Engineer: The target is FtsQ, a cell division protein from Bacteroidota, possibly just one domain of it. The binder is an antibody Fv.

Target sequence: MIAFIQHDKFWKAQVAQLDMNSRGEITILPQVTGQLVEFGSAVDFENKFRKLMIFYKEILPTRGWTRYKRINLEYDGQIIAE

Starting design: VH: QVQLQESGPGLVAPSQSLSITCTVSGFSLTGNAVNWVRQPPGKGLEWLGMIRHNGKTSYNSALKSRLSISKDNSKSQVFLKMNSLHTDDTARYYCARANNDALDYWGQGTTVTVSS VL: DIVLTQSPASLSASVGETVTITCRASGNEPGFNAWYQQKQGKSPQLLVYYADALADGVPSRFSGSGSGTQYSLKINSLQPDDFGSYYCQHHLDNIFTFGGGTKLEIK

Predicted complex (target, then binder):
Amino acid sequence: MIAFIQHDKFWKAQVAQLDMNSRGEITILPQVTGQLVEFGSAVDFENKFRKLMIFYKEILPTRGWTRYKRINLEYDGQIIAE
Amino acid sequence: QVQLQESGPGLVAPSQSLSITCTVSGFSLTGNAVNWVRQPPGKGLEWLGMIRHNGKTSYNSALKSRLSISKDNSKSQVFLKMNSLHTDDTARYYCARANNDALDYWGQGTTVTVSS
Amino acid sequence: DIVLTQSPASLSASVGETVTITCRASGNEPGFNAWYQQKQGKSPQLLVYYADALADGVPSRFSGSGSGTQYSLKINSLQPDDFGSYYCQHHLDNIFTFGGGTKLEIK
Repeated sequence: MIAFIQHDKFWKAQVAQLDMNSRGEITILPQVTGQLVEFGSAVDFENKFRKLMIFYKEILPTRGWTRYKRINLEYDGQIIAE
Repeated sequence: QVQLQESGPGLVAPSQSLSITCTVSGFSLTGNAVNWVRQPPGKGLEWLGMIRHNGKTSYNSALKSRLSISKDNSKSQVFLKMNSLHTDDTARYYCARANNDALDYWGQGTTVTVSS
Repeated sequence: DIVLTQSPASLSASVGETVTITCRASGNEPGFNAWYQQKQGKSPQLLVYYADALADGVPSRFSGSGSGTQYSLKINSLQPDDFGSYYCQHHLDNIFTFGGGTKLEIK
């Protein structure tokens, strides 16, 4: 996962901080201020980054970069943004 | 193996309520959302609503006043209730699992006819 | 709420032809795209998600493309089994919307 971020120009620039708790649950602080990404486990991380890329590249430019405070990638088979 | 199966009443009178049960297997209701979709005879797909892992719901705004979705995680069952039925509510009703921001597995559907 | 406009509403084509179906979201409302195939009397089946990712078991002659509010499904070298209805999907903010459908018939 870390190597994937470091070799991707967009994610290398966008991921400001990455934390993992003792259960292997990952939280990402992106460069977008006031936003928190609840990533879940590293299982299937490429697919999670694909949906997050669509969100950042296709959705947020139109909807507003500060519109959502929490982005959850772990549950419901979909991106949950609040 | 992911499966969803709908069970409903078949025939219902106008102004009554519809209740359909979706029984799922091969995945947990605490992990994935389940959606309800209907299709009137000869027409397209209409999304009705969904229930999330934590029990929160979203509904089609045109139908929201008549819809209620609930679940029982321990029984692997999702419930659709629609009140104040019209003949226009005659359709095949499906439940489907959300995955990858799409609906990857569907039940076979159950036909509900609203007729006096 | 958004409206998804599919074009064309119906299409006649021969086996071996290539067809393209388009889908556009109303306003400037981007979202996550998917495509479904529905054969007569059967449940819908997922073909494409995230605009261009093929679902498991879907033949490579199907392809999706597009971004933002406009998406396309292309079917190369039509087979007899491909005739049926096709639906696009938009998803954002826990709301799913389907297009009106495209009926693909044998010419």

Where does the antibody sit?

Analyst: On a helical stretch from Asn47 to Arg63, and a loop and strand from Tyr75 to Ala81. Antibody residues are marked VH or VL and numbered sequentially along each chain; unmarked residues are the target's. All structures and outcomes here come from computation, not from experiment.

Engineer: Taking the starting design as the baseline, how does VL Asp93Ser + Phe96Val compare?

Analyst: It is predicted to bind worse. In CDR-L3, VL Asp93 forms a salt bridge with Arg63 and a hydrogen bond to Tyr68; neutral serine merely brushes Tyr68. VL Phe96 grazes Gln78, while valine makes no lasting contact. Losing the charge pair is the likelier cause, though the mutations aren't separated.

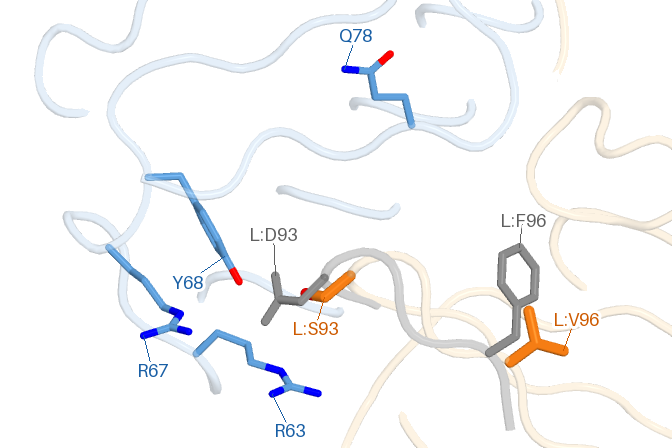
VL Asp93Ser + Phe96Val near Arg63, Tyr68 and Gln78, with old side chains gray, new ones orange and target residues blue. Only one of the repeated predictions is pictured each time, with dashes for its possible hydrogen bonds; the text follows the consensus of the predictions, so the two can differ.

Engineer: Is it fair to say VH Asn99Lys + Asn100Ser outperforms the baseline?

Analyst: Yes, in the prediction, and it becomes the baseline. In CDR-H3, VH Asn99 hardly reaches Gly77, whereas lysine lies against Asp76 and forms a salt bridge. VH Ser100 keeps the hydrogen bond to Asn47, and its backbone bonds to Asp76 instead of Gly77. The new charge pair plausibly helps, even though VL Glu29 loses its bridge to Arg63.

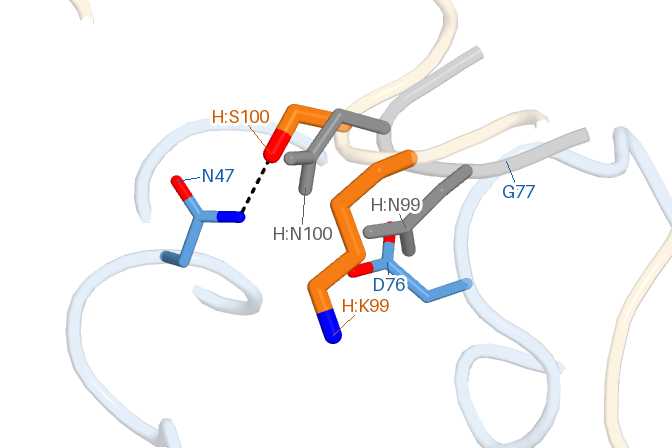
VH Asn99Lys + Asn100Ser beside Asn47, Asp76 and Gly77.

Engineer: Does VH Arg52Ala + Asp101Asn make the association less stable?

Analyst: Yes, predicted stability falls. VH Arg52, in CDR-H2, rests on Gln78 and hydrogen-bonds to it; alanine scarcely reaches it. VH Asp101, in CDR-H3, now forms a salt bridge with Lys51, which asparagine reduces to a hydrogen bond. Either loss could be responsible.

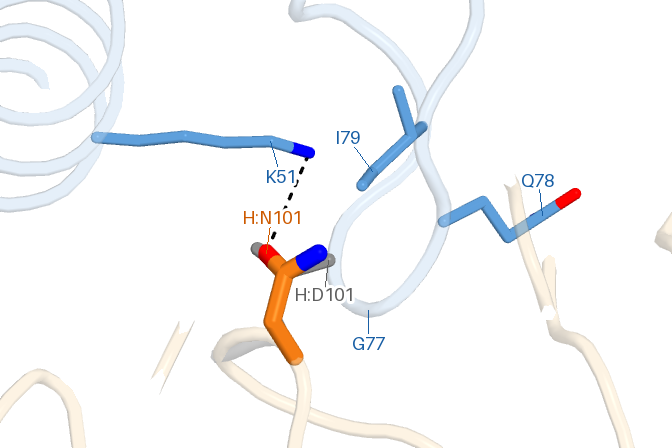
VH Asp101Asn among Lys51, Gly77, Gln78 and Ile79.

Engineer: Does VL Pro30Phe + Phe32Ile strengthen or weaken the complex?

Analyst: It weakens the modelled complex. Both lie in CDR-L1. At VL 30, phenylalanine contacts Glu58 and Thr62 just as proline does. But VL Phe32 nestles among Lys51, Ile54, Phe55, Ile59 and Ile79, and isoleucine retains only Ile54. This suggests that greasiness isn't enough: the patch needs the ring's breadth.

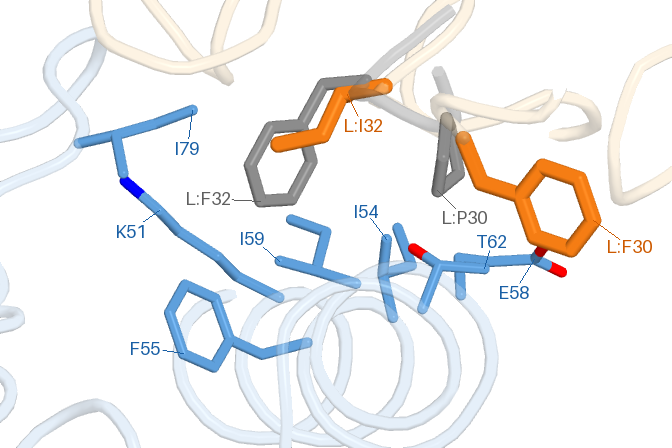
VL Pro30Phe + Phe32Ile against Lys51, Ile54, Phe55, Glu58, Ile59, Thr62 and Ile79.

Engineer: How does VH His53Phe + VL Phe32Val compare with the baseline?

Analyst: Predicted binding is far worse, with no reliable placement of the antibody. VH His53, in CDR-H2, leans on Tyr75 and hydrogen-bonds to Gln78, which a phenylalanine side chain cannot do. Valine probably underfills the space of VL Phe32. Without a trustworthy structure, both explanations are tentative.

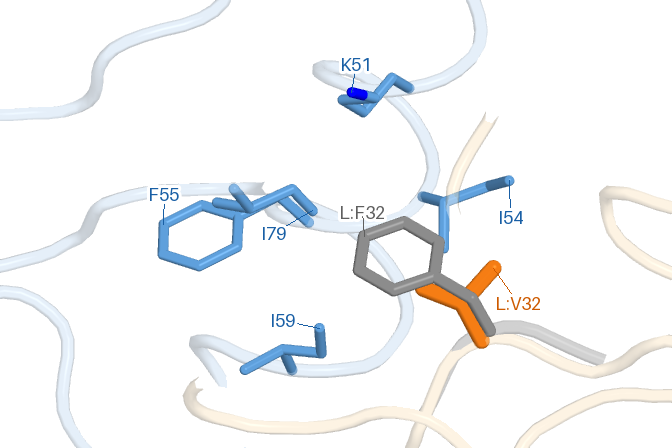
VL Phe32Val with Lys51, Ile54, Phe55, Ile59 and Ile79.

Engineer: Would you say VH Asp101Ser outperforms the baseline?

Analyst: No, it is predicted to underperform by a wide margin. Serine only skims Lys51, Asp76 and Gly77, and the Lys51 salt bridge disappears. VH Ser100 also loses its hydrogen bond to Asn47, and VL His91 and VL Asn94 release Ile79. As a single mutation, this suggests that the acid supports the surrounding contacts too.

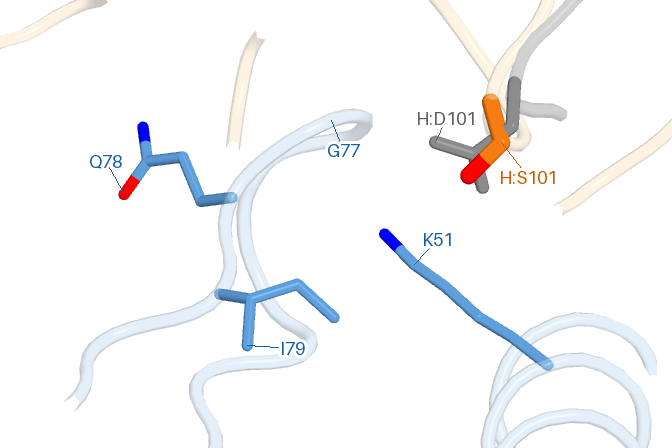
VH Asp101Ser near Lys51, Gly77, Gln78 and Ile79.

Engineer: Is the association less stable with VH His53Thr + VL Phe32Glu?

Analyst: Yes, far less in the prediction, which gives no dependable arrangement. Threonine may be too short to replace the contacts of VH His53. Glutamate would put a charge against Ile54, Phe55 and Ile59, probably at a cost that nearby Lys51 cannot repay.

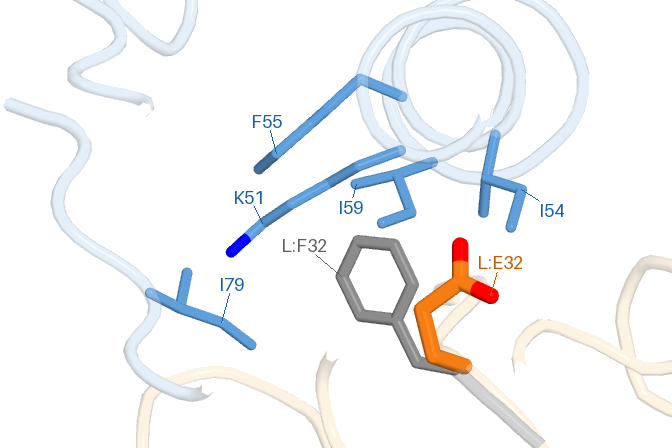
VL Phe32Glu laid onto the earlier design's pose, with Lys51, Ile54, Phe55, Ile59 and Ile79.

Engineer: Is the complex stronger or weaker with VH Ser100Ala + VL Phe32Val?

Analyst: It is expected to be much weaker, and its geometry is uncertain. Alanine lacks the hydroxyl that VH Ser100 offers Asn47, and valine again removes the ring. Every variant replacing VL Phe32 fares worse, which implicates that residue, although each carries a second mutation.

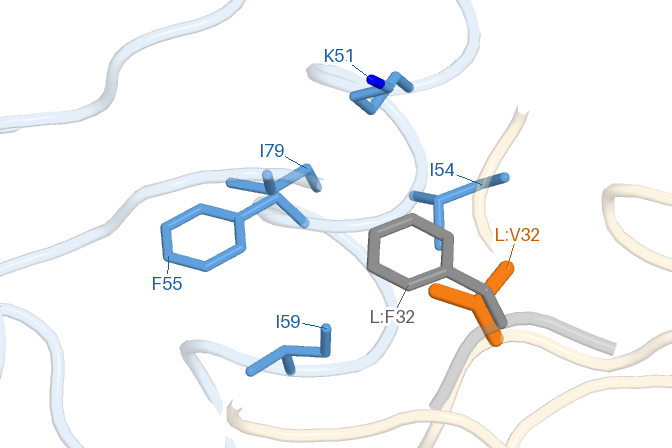
VL Phe32Val facing Lys51, Ile54, Phe55, Ile59 and Ile79.

Engineer: How does the binder fare with VL Pro30Gly + His91Gln?

Analyst: Predicted binding is comparable, so the baseline stays. Glycine exchanges proline's packing on Glu58 and Thr62 for a backbone hydrogen bond with Glu58. In CDR-L3, glutamine rests on Ile79 as histidine does. Both positions seem to have some latitude, unless opposing effects cancel.

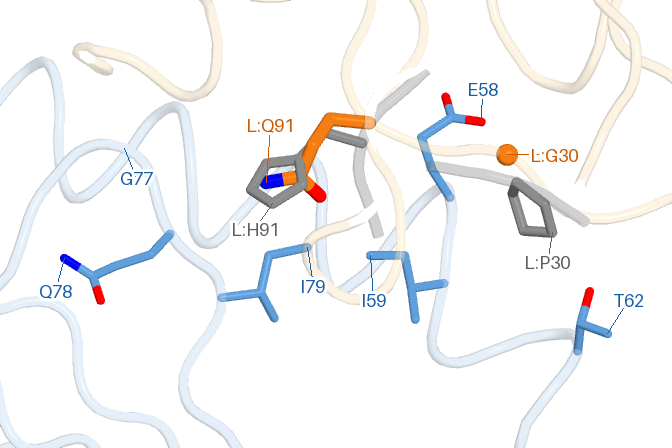
VL Pro30Gly + His91Gln near Glu58, Thr62, Gln78 and Ile79.

Engineer: Does VH Asp101Tyr + VL Gly31Pro outperform the baseline?

Analyst: No, its predicted binding is far poorer, with no credible docked structure. Tyrosine replaces the acid paired with Lys51 by a bulky neutral ring. VL Gly31 only grazes Ile54, but proline could distort CDR-L1 right beside VL Phe32. Either might be enough.

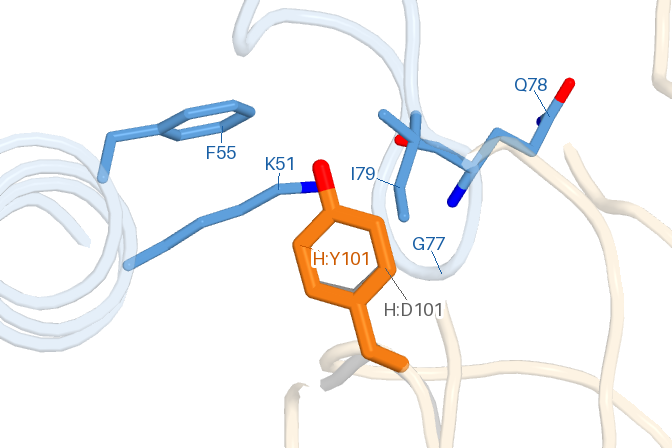
VH Asp101Tyr laid onto the earlier design's pose, with Lys51, Phe55, Gly77, Gln78 and Ile79.

Engineer: Does VL Ala53Ser destabilize the association?

Analyst: No, modelled stability is about the same, and the baseline stands. VL Ala53, in CDR-L2, rests against Arg50, and serine touches it more lightly. That contact appears to contribute little.

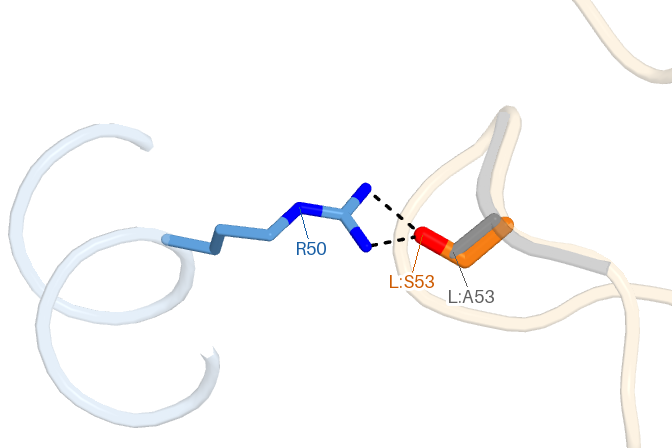
VL Ala53Ser next to Arg50.

Engineer: Does VH Asp101Glu strengthen or weaken the complex?

Analyst: It strengthens the predicted complex and becomes the baseline. Aspartate pairs with Lys51 but sits near the like charge of Asp76. Glutamate keeps the salt bridge without that close approach, lies against Gln78, and hydrogen-bonds to the backbones of Gly77 and Ile79. One extra methylene apparently positions the charge better, even though VH His53 loses its hydrogen bonds to Gln78.

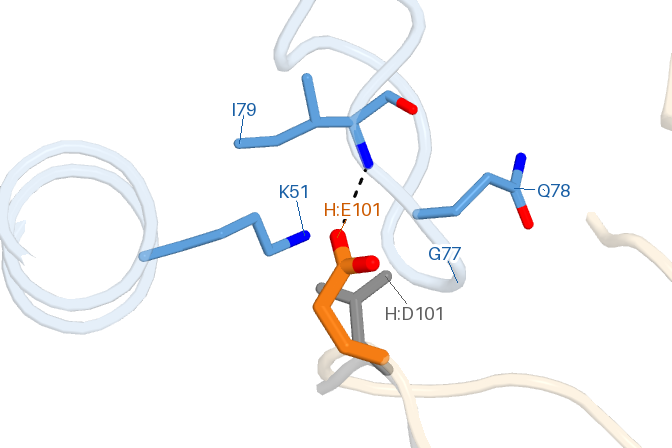
VH Asp101Glu among Lys51, Gly77, Gln78 and Ile79.

Engineer: How does VL Gly31Ile compare with that baseline?

Analyst: It is predicted to bind far worse. Glycine brushes Ile59 and isoleucine brushes Ile54, so direct contacts don't explain it. However, VH Ser100 and VH Glu101 lose their backbone bonds with Asp76, Gly77 and Ile79. Perhaps CDR-L1 needs glycine's flexibility or small size to seat the antibody, which would also fit the proline variant.

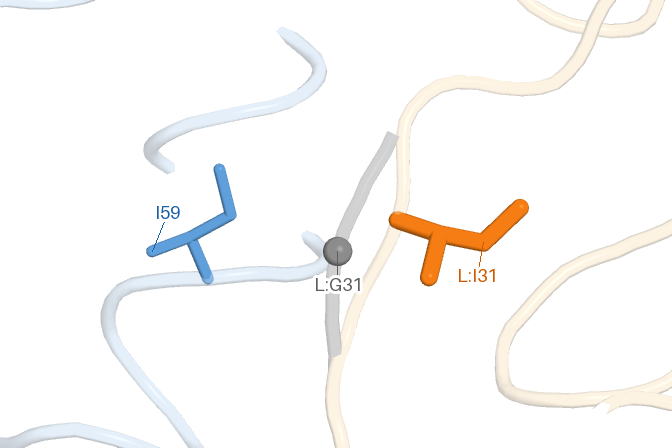
VL Gly31Ile beside Ile59.

Engineer: Can we say VL Asn28Phe + Pro30Asp outperforms the baseline?

Analyst: No, it underperforms in the prediction. At VL 28, both side chains only skim Thr62. VL Pro30 now sits against Ile59 and Thr62; aspartate hydrogen-bonds to Thr62 but leaves Ile59 and approaches negatively charged Glu58. Repulsion may contribute, and CDR-H3 also loses backbone bonds with Asp76 and Gly77.

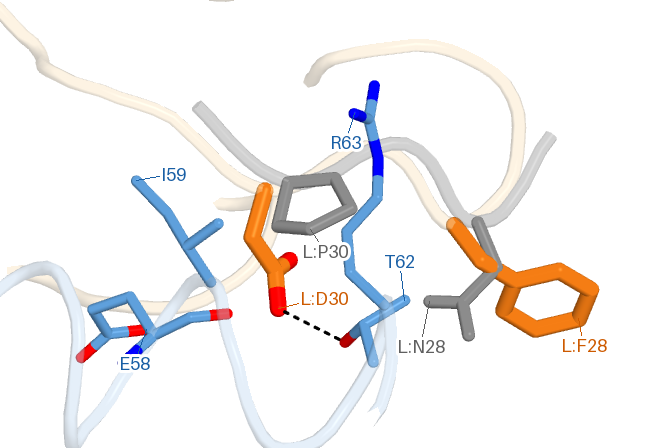
VL Asn28Phe + Pro30Asp near Glu58, Ile59, Thr62 and Arg63.

Engineer: Does VH Ser100Asn + VL His91Tyr make the association less stable?

Analyst: No, it is predicted to become more stable, and this is the new baseline. Restoring VH Asn100 keeps the Asn47 hydrogen bond and extends backbone pairing from Asp76 to Gly77 as well. VL Tyr91 lies on Gln78, as histidine now does, and adds a hydrogen bond to the Ile79 backbone, plausibly through its longer reach. Neither mutation can be credited alone.

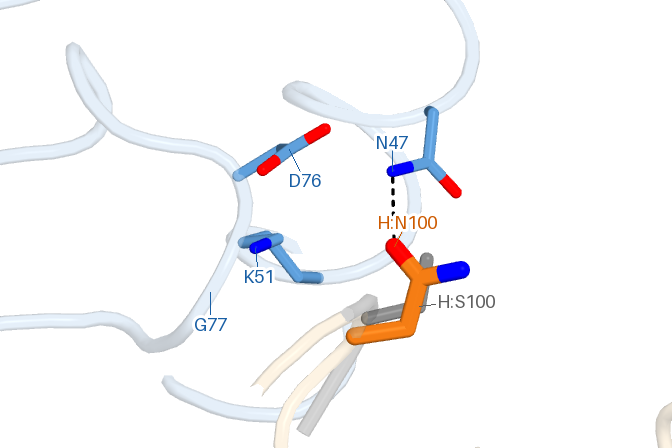
VH Ser100Asn with Asn47, Lys51, Asp76 and Gly77.

Engineer: Does VH Thr30Gly + Asn32Arg strengthen or weaken the complex?

Analyst: Neither, as modelled, so the baseline stays. In CDR-H1, threonine and glycine both just graze Tyr75. Arginine turns asparagine's faint contact with Asp76 into a salt bridge, but VH Lys99 loses its own. One positive partner seems simply to replace another.

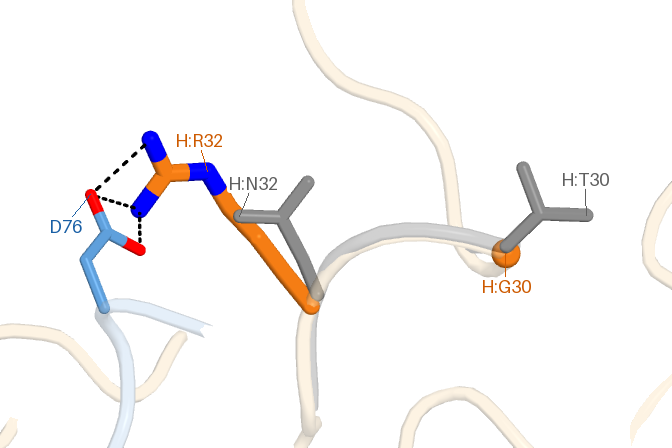
VH Thr30Gly + Asn32Arg near Asp76.

Engineer: Which design comes out best overall?

Analyst: The one carrying VH Asn99Lys + Asp101Glu + VL His91Tyr, with VH 100 back at its original asparagine. It is predicted to bind far better than the start, with a confidently modelled interface.

Final design: VH: QVQLQESGPGLVAPSQSLSITCTVSGFSLTGNAVNWVRQPPGKGLEWLGMIRHNGKTSYNSALKSRLSISKDNSKSQVFLKMNSLHTDDTARYYCARAKNEALDYWGQGTTVTVSS VL: DIVLTQSPASLSASVGETVTITCRASGNEPGFNAWYQQKQGKSPQLLVYYADALADGVPSRFSGSGSGTQYSLKINSLQPDDFGSYYCQHYLDNIFTFGGGTKLEIK

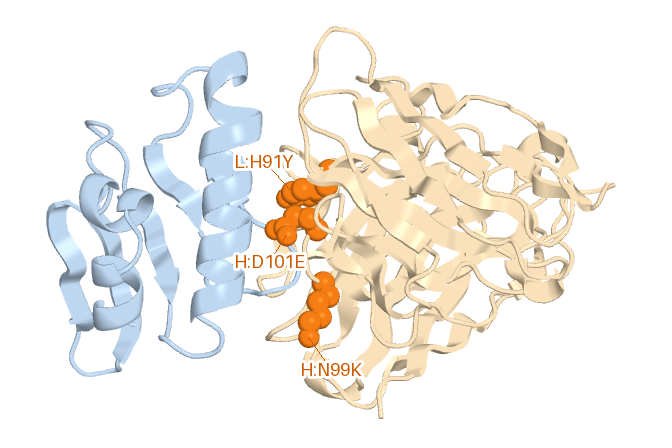
The whole final complex, with the target pale blue, the binder pale orange and side chains that differ from the start as orange spheres.

Engineer: So what does this target want from a binder?

Analyst: The predictions favor a CDR-H3 that follows the backbone from Asp76 to Ile79 while matching the nearby charges. The clearest preference is an acid at VH 101 for Lys51, with glutamate ahead of aspartate. Evidence from paired mutations supports lysine at VH 99 for Asp76, a hydrogen-bonding residue at VH 100 for Asn47, and tyrosine at VL 91 for the Ile79 backbone.

On the helical side, they favor a broad aromatic ring at VL 32 over Ile54, Phe55 and Ile59, glycine at VL 31, and an acid at VL 93 for Arg63. VL Tyr50 also covers Asn47, Arg50, Lys51 and Ile54, though no variant tests it. VH Arg52 and VH His53 seem worth keeping, but neither is changed alone.

They disfavor neutral residues at VH 101, smaller or charged ones at VL 32, bulk at VL 31, and probably an acid at VL 30 beside Glu58. A second positive charge aimed at Asp76 brings no predicted gain.